# Substitutions in a minibinder against a DUF1795 protein

The starting design is a 66-residue minibinder that lays two helices against a DUF1795 domain-containing protein from a Planctomycetaceae bacterium.

Target sequence: MVATRSRKSVTRRTGAVVVSLVVLAAGCDSRPSAPALRDSAVYTNEDAGLKFLVPTGWTCSASAVLPSQIEREIVLAQWRMRTPVQGASVEILCFDKEQRFDLHRYHSGPSHGSKQWNSQTDPAEITINGNSATRLTYVAEISGTEMRKHVVCFRRGLRVFSFIGLFYDNDEKAEQQLQRALDSIQWQG

Starting binder: MTREEFEKLLDEIEDEIDDIRWALSYIEFQHEDPKNSLSDKQAKIIAEMKESLDKMEDKIEELRKL

On the binder's first helix, Trp22 rests against target Leu53, Pro55 and Arg180, while Phe29 covers a patch around target Val42, Phe52 and Leu53. Binder Asp18 and Asp19 form salt bridges with target Arg82 and Arg180, respectively. The second helix meets target Arg38 and Asp39.

All structures and outcomes here are computed predictions, not experimental measurements. Each mutant is made from the best design so far, called the parent.

## R21K/F29I/E57I

Does R21K/F29I/E57I cost us anything in binding?

Prediction: Yes, a large loss is expected. In the parent, Phe29 covers its patch, and Arg21 and Glu57 pair with target Asp39 and Arg38. The mutant cannot be placed reliably on the target, so its contacts offer no explanation.

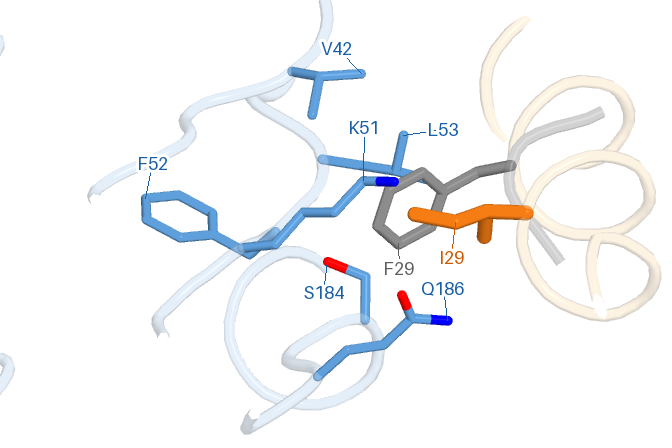
F29I beside target Val42, Phe52 and Leu53, with the old side chain gray, the new one orange and target residues blue. Here and below, any dashes link polar atoms that lie close in one sampled model; the text follows the consensus of the predictions, so the two can differ.

## D15N/K50Y/E57D

In which direction does D15N/K50Y/E57D shift affinity?

Prediction: Neither; predicted affinity is about unchanged, and the parent stays. The binder shifts, Tyr50 trades lysine's salt bridge to target Asp39 for packing against target Arg38, and the shorter Asp57 lets go of that arginine. Position 15 still only grazes target Lys173. The lost bridges may be dispensable, or offset by the new packing.

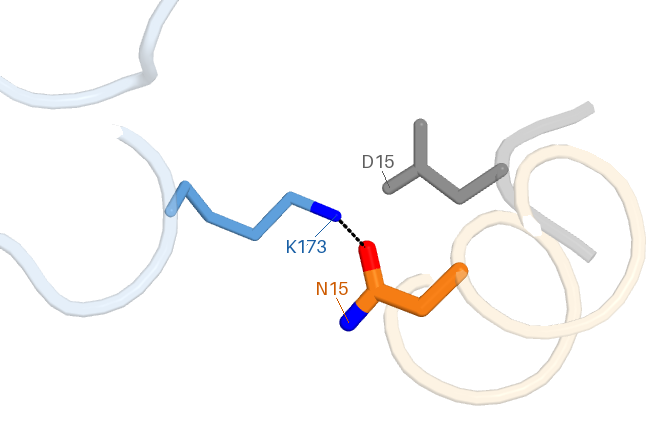
D15N near target Lys173.

## S25D/F29L

Does S25D/F29L give better affinity than the parent has?

Prediction: No, modelled affinity is poorer. In a shifted pose, binder Asp25 gains packing against target Leu37 and Leu53, but Leu29 reaches only target Leu53 and Gln186. Losing the broad aromatic ring may outweigh the gain.

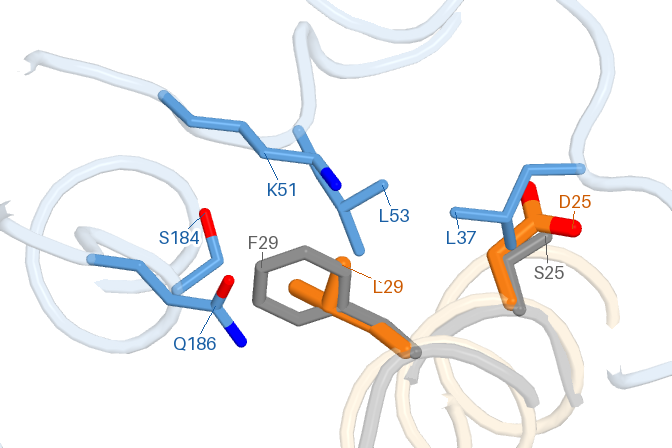
S25D/F29L with target Leu37, Leu53 and Gln186, the old binder overlaid on the new pose.

## E28Q

Would one anticipate the E28Q mutant to bind less well than the parent?

Prediction: No, better binding is anticipated, and it becomes the parent. Neither glutamate nor glutamine holds a lasting target contact here, so contacts do not explain why removing this charge helps.

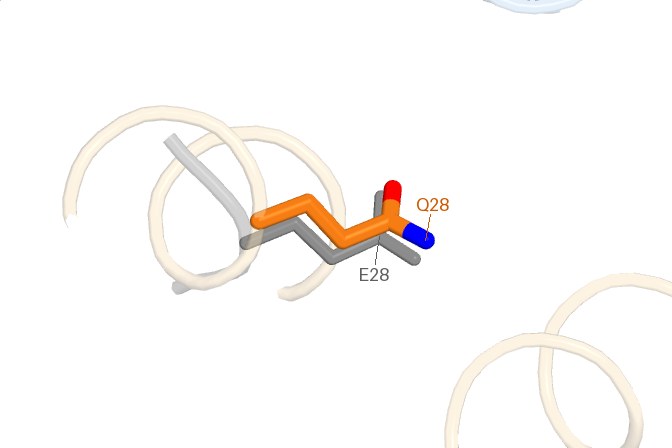
E28Q, with no target residue close enough to draw.

## D15V/W22Y/S25E

Would you expect D15V/W22Y/S25E to loosen the binder's hold?

Prediction: No, the predicted hold tightens, and all three substitutions carry forward. Binder Val15 gives up a salt bridge to target Lys173 and instead nestles among target Arg82, Thr83, Pro84 and Lys173. Tyr22 keeps tryptophan's packing partners, adds target Val54, and hydrogen-bonds to the backbone of target Leu53 and Arg180. Glu25 leans on target Ser40, which serine only brushed.

As the pose shifts, binder Glu16 pairs with target Lys173 and the second helix loses contacts with target Arg38. Nonpolar packing and a ring that can bond to the backbone plausibly help, but no substitution earns the credit alone.

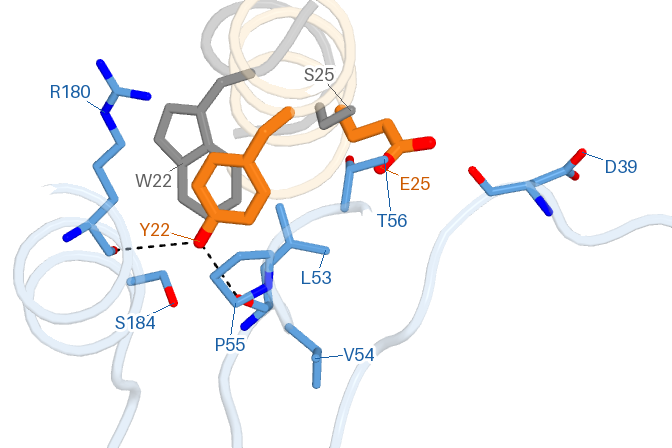
W22Y/S25E with target Leu53, Val54, Pro55 and Arg180.

## D18N/D19E/Y22I

Is there a binding cost to D18N/D19E/Y22I?

Prediction: Yes, much of the computed binding is lost. Neutral Asn18 forfeits the salt bridge to target Arg82. Glu19, though still acidic, loses its bridges to target Lys173 and Arg180 and bonds to target Gln177. Binder Ile22 still packs but lacks tyrosine's hydrogen bonds. Any of these losses could contribute.

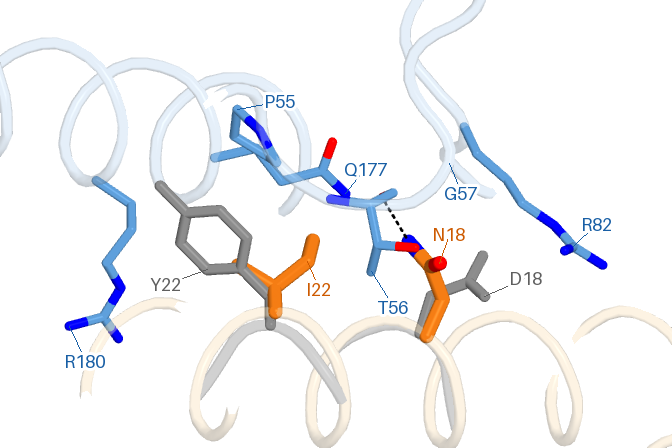
D18N/Y22I with target Pro55, Thr56, Arg82 and Arg180, the old binder overlaid on the new pose.

## E25D

Which way does E25D move affinity?

Prediction: Neither way; expected affinity is similar, and the parent keeps Glu25. The shorter acid rests against target Leu37 and Leu53 instead of target Ser40, suggesting that this position accommodates either length.

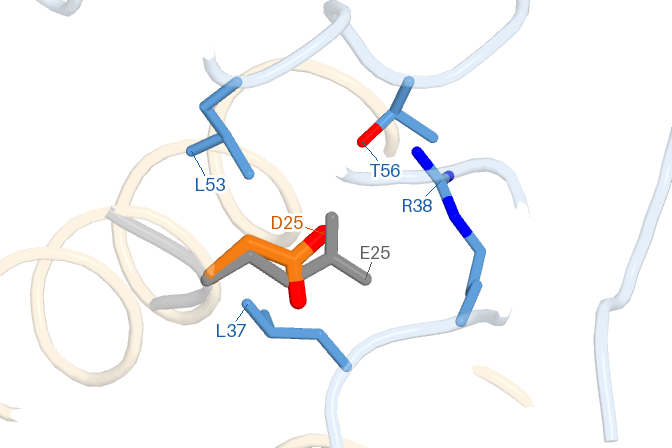
E25D with target Leu37 and Leu53, the old binder overlaid on the new pose.

## D18G/D19N

Does D18G/D19N improve on the parent's affinity?

Prediction: No, predicted affinity is far poorer. The pose moves, leaving Gly18 a backbone hydrogen bond with target Thr56 and Asn19 a hydrogen bond with target Gln176. The aspartates' salt bridges to target Arg82, Lys173 and Arg180 disappear, which suggests that this basic surface needs opposing charge.

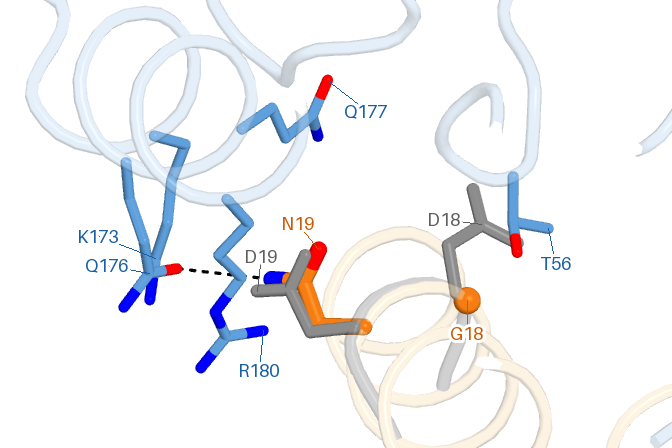
D18G/D19N with target Thr56, Lys173, Gln176 and Arg180, the old binder overlaid on the new pose.

## E14Q/V15D/E16D

Would one anticipate weaker binding from E14Q/V15D/E16D?

Prediction: Yes, weaker binding is anticipated. Binder Asp15 forms a salt bridge with target Lys173 but abandons valine's packing on the target loop from Arg82 to Pro84. In the shifted pose, binder Asp16 loses the lysine, and position 14 still only skims target Arg82. The new bridge apparently cannot repay these losses.

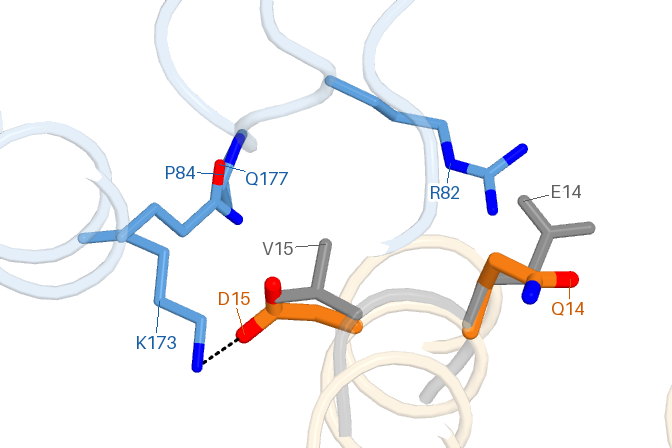
E14Q/V15D with target Arg82, Pro84 and Lys173, the old binder overlaid on the new pose.

## D19N

Would you expect D19N to loosen the hold on the target?

Prediction: Yes, the modelled hold loosens. Asparagine is about aspartate's size but uncharged, and salt bridges to target Lys173 and Arg180 give way to a backbone hydrogen bond with that arginine. Charge therefore seems useful here. D18G/D19N falls further from the same parent, implying that binder Asp18 contributes too.

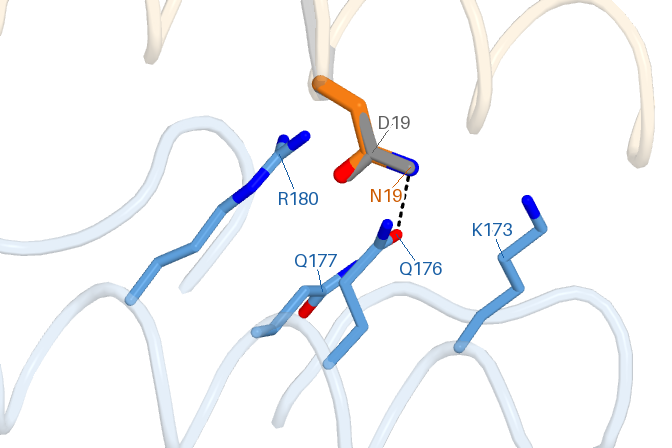
D19N with target Lys173 and Arg180, the old binder overlaid on the new pose.

## E14Q/F29Y

Does E14Q/F29Y cost us any binding?

Prediction: No, it gains predicted binding and becomes the parent. Binder Tyr29 covers the same patch as phenylalanine and adds a hydrogen bond to the backbone of target Ser184, as a ring with a hydroxyl can. Gln14 now settles against target Arg82, which glutamate scarcely reached. Either substitution, or both, may be responsible.

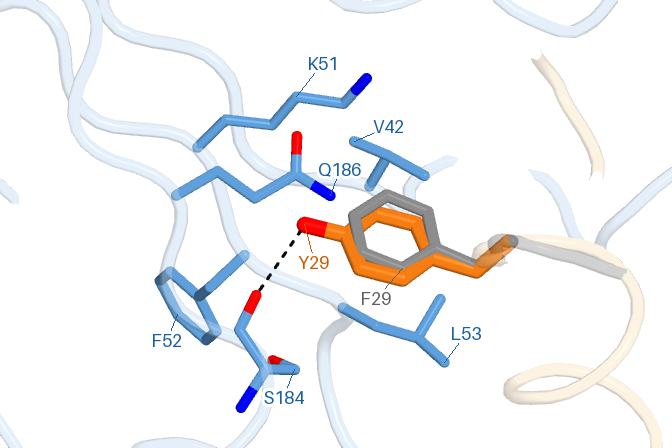
F29Y with target Val42, Phe52, Leu53 and Ser184, the old binder overlaid on the new pose.

## Y29E

In which direction does Y29E shift affinity?

Prediction: Downward; computed affinity drops steeply. Glu29 makes a salt bridge with target Lys51 but surrenders the ring's packing and its bond to target Ser184. A charge pair seems a poor replacement for covering this partly hydrophobic surface.

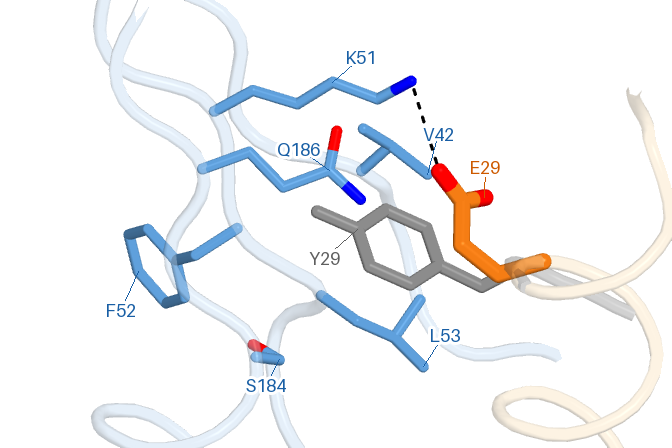
Y29E with target Lys51, Phe52, Leu53 and Ser184.

## V15A/D18L/A43L

Does V15A/D18L/A43L give better affinity than the parent has?

Prediction: No, much poorer affinity is expected. Of valine's partners, the smaller Ala15 retains only target Pro84. Leu18 lies against target Thr56 and Arg82 but cannot form aspartate's salt bridge. The binder shifts, and its Leu43 loses alanine's contact with target Pro35. Reduced packing and lost charge probably combine.

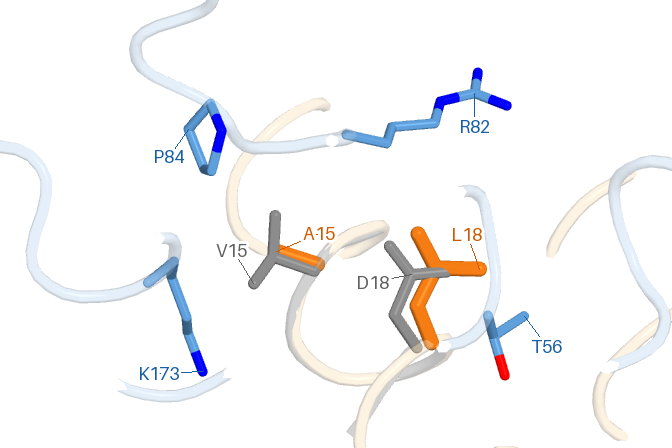
V15A/D18L with target Thr56, Arg82 and Pro84, the old binder overlaid on the new pose.

## E25D/A43L

Would one anticipate the E25D/A43L mutant to bind less well?

Prediction: No, comparable binding is anticipated, and the parent stays. Asp25 preserves the salt bridge that Glu25 now makes with target Arg38, while Leu43 keeps target Pro35 and adds target Ala34. Leucine's tolerance here points toward V15A/D18L as the previous mutant's problem.

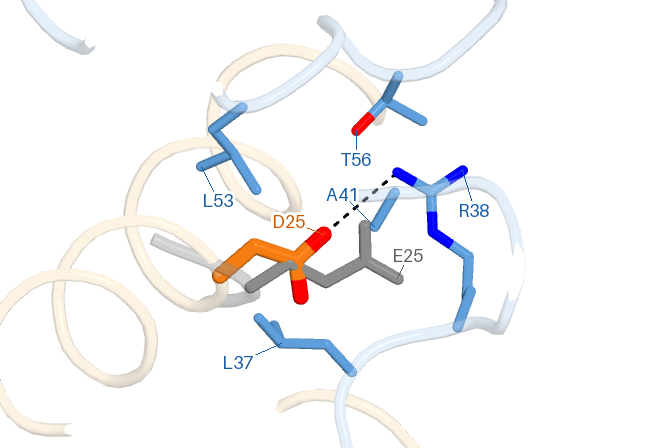
E25D with target Leu37, Arg38 and Leu53.

## Q14N/Y22Q/A47L

Would you expect Q14N/Y22Q/A47L to loosen the binder's grip?

Prediction: Yes, the predicted grip loosens greatly. Gln22 keeps only target Pro55, losing tyrosine's other packing and its bonds to the backbone. The shorter Asn14 hardly reaches target Arg82, and Leu47 loses alanine's contact with target Pro35. The missing ring is a likely cause, though it is not isolated.

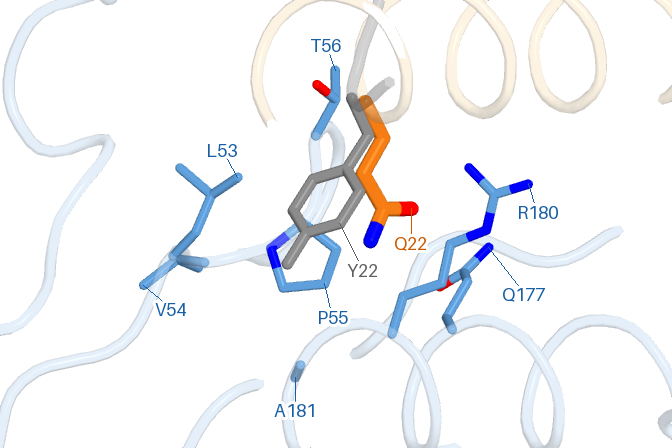
Y22Q with target Leu53, Pro55 and Arg180.

## V15D/D40P/A43S

Does V15D/D40P/A43S cost anything in binding?

Prediction: Yes, the modelled loss is large. Asp15 touches only target Lys173, leaving the loop that valine covers. Binder positions 40 and 43 release target Pro32 and Pro35, and in the shifted pose Tyr22 loses its bond to target Leu53. Lost packing may explain this, and proline could also disturb the second helix.

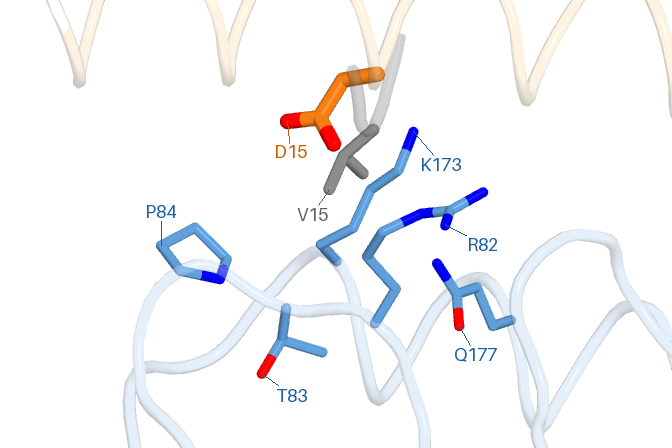
V15D with target Arg82, Pro84 and Lys173.

## E14Q/D15V/W22Y/S25E/E28Q/F29Y

The best design overall carries these substitutions and is predicted to bind far better than the start.

Final binder: MTREEFEKLLDEIQVEIDDIRYALEYIQYQHEDPKNSLSDKQAKIIAEMKESLDKMEDKIEELRKL

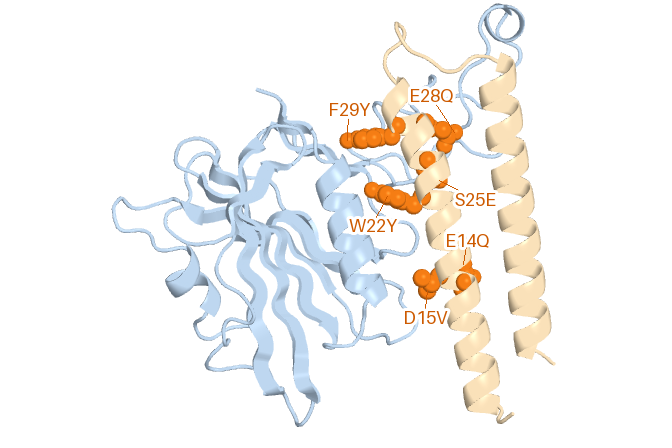
The final complex, with the target pale blue, the binder pale orange and side chains that differ from the start as orange spheres.

## What this target wants from a binder

The predictions favor an interface carried by the first helix, with aromatic rings at binder positions 22 and 29. Tyrosine offers both broad packing and hydrogen bonds to the target backbone, although each arrives alongside other substitutions. They also favor valine at 15, against the target's Arg82 to Pro84 loop, and aspartates at 18 and 19, facing target Arg82, Lys173 and Arg180. Glutamine is preferred to glutamate at binder position 28, for reasons that remain unclear.

Binder position 25 accepts either acid, and 43 appears to tolerate alanine or leucine. The predictions argue against replacing either ring with a nonaromatic side chain, neutralizing the aspartate pair, or making position 15 smaller or acidic, even when a new salt bridge comes in exchange.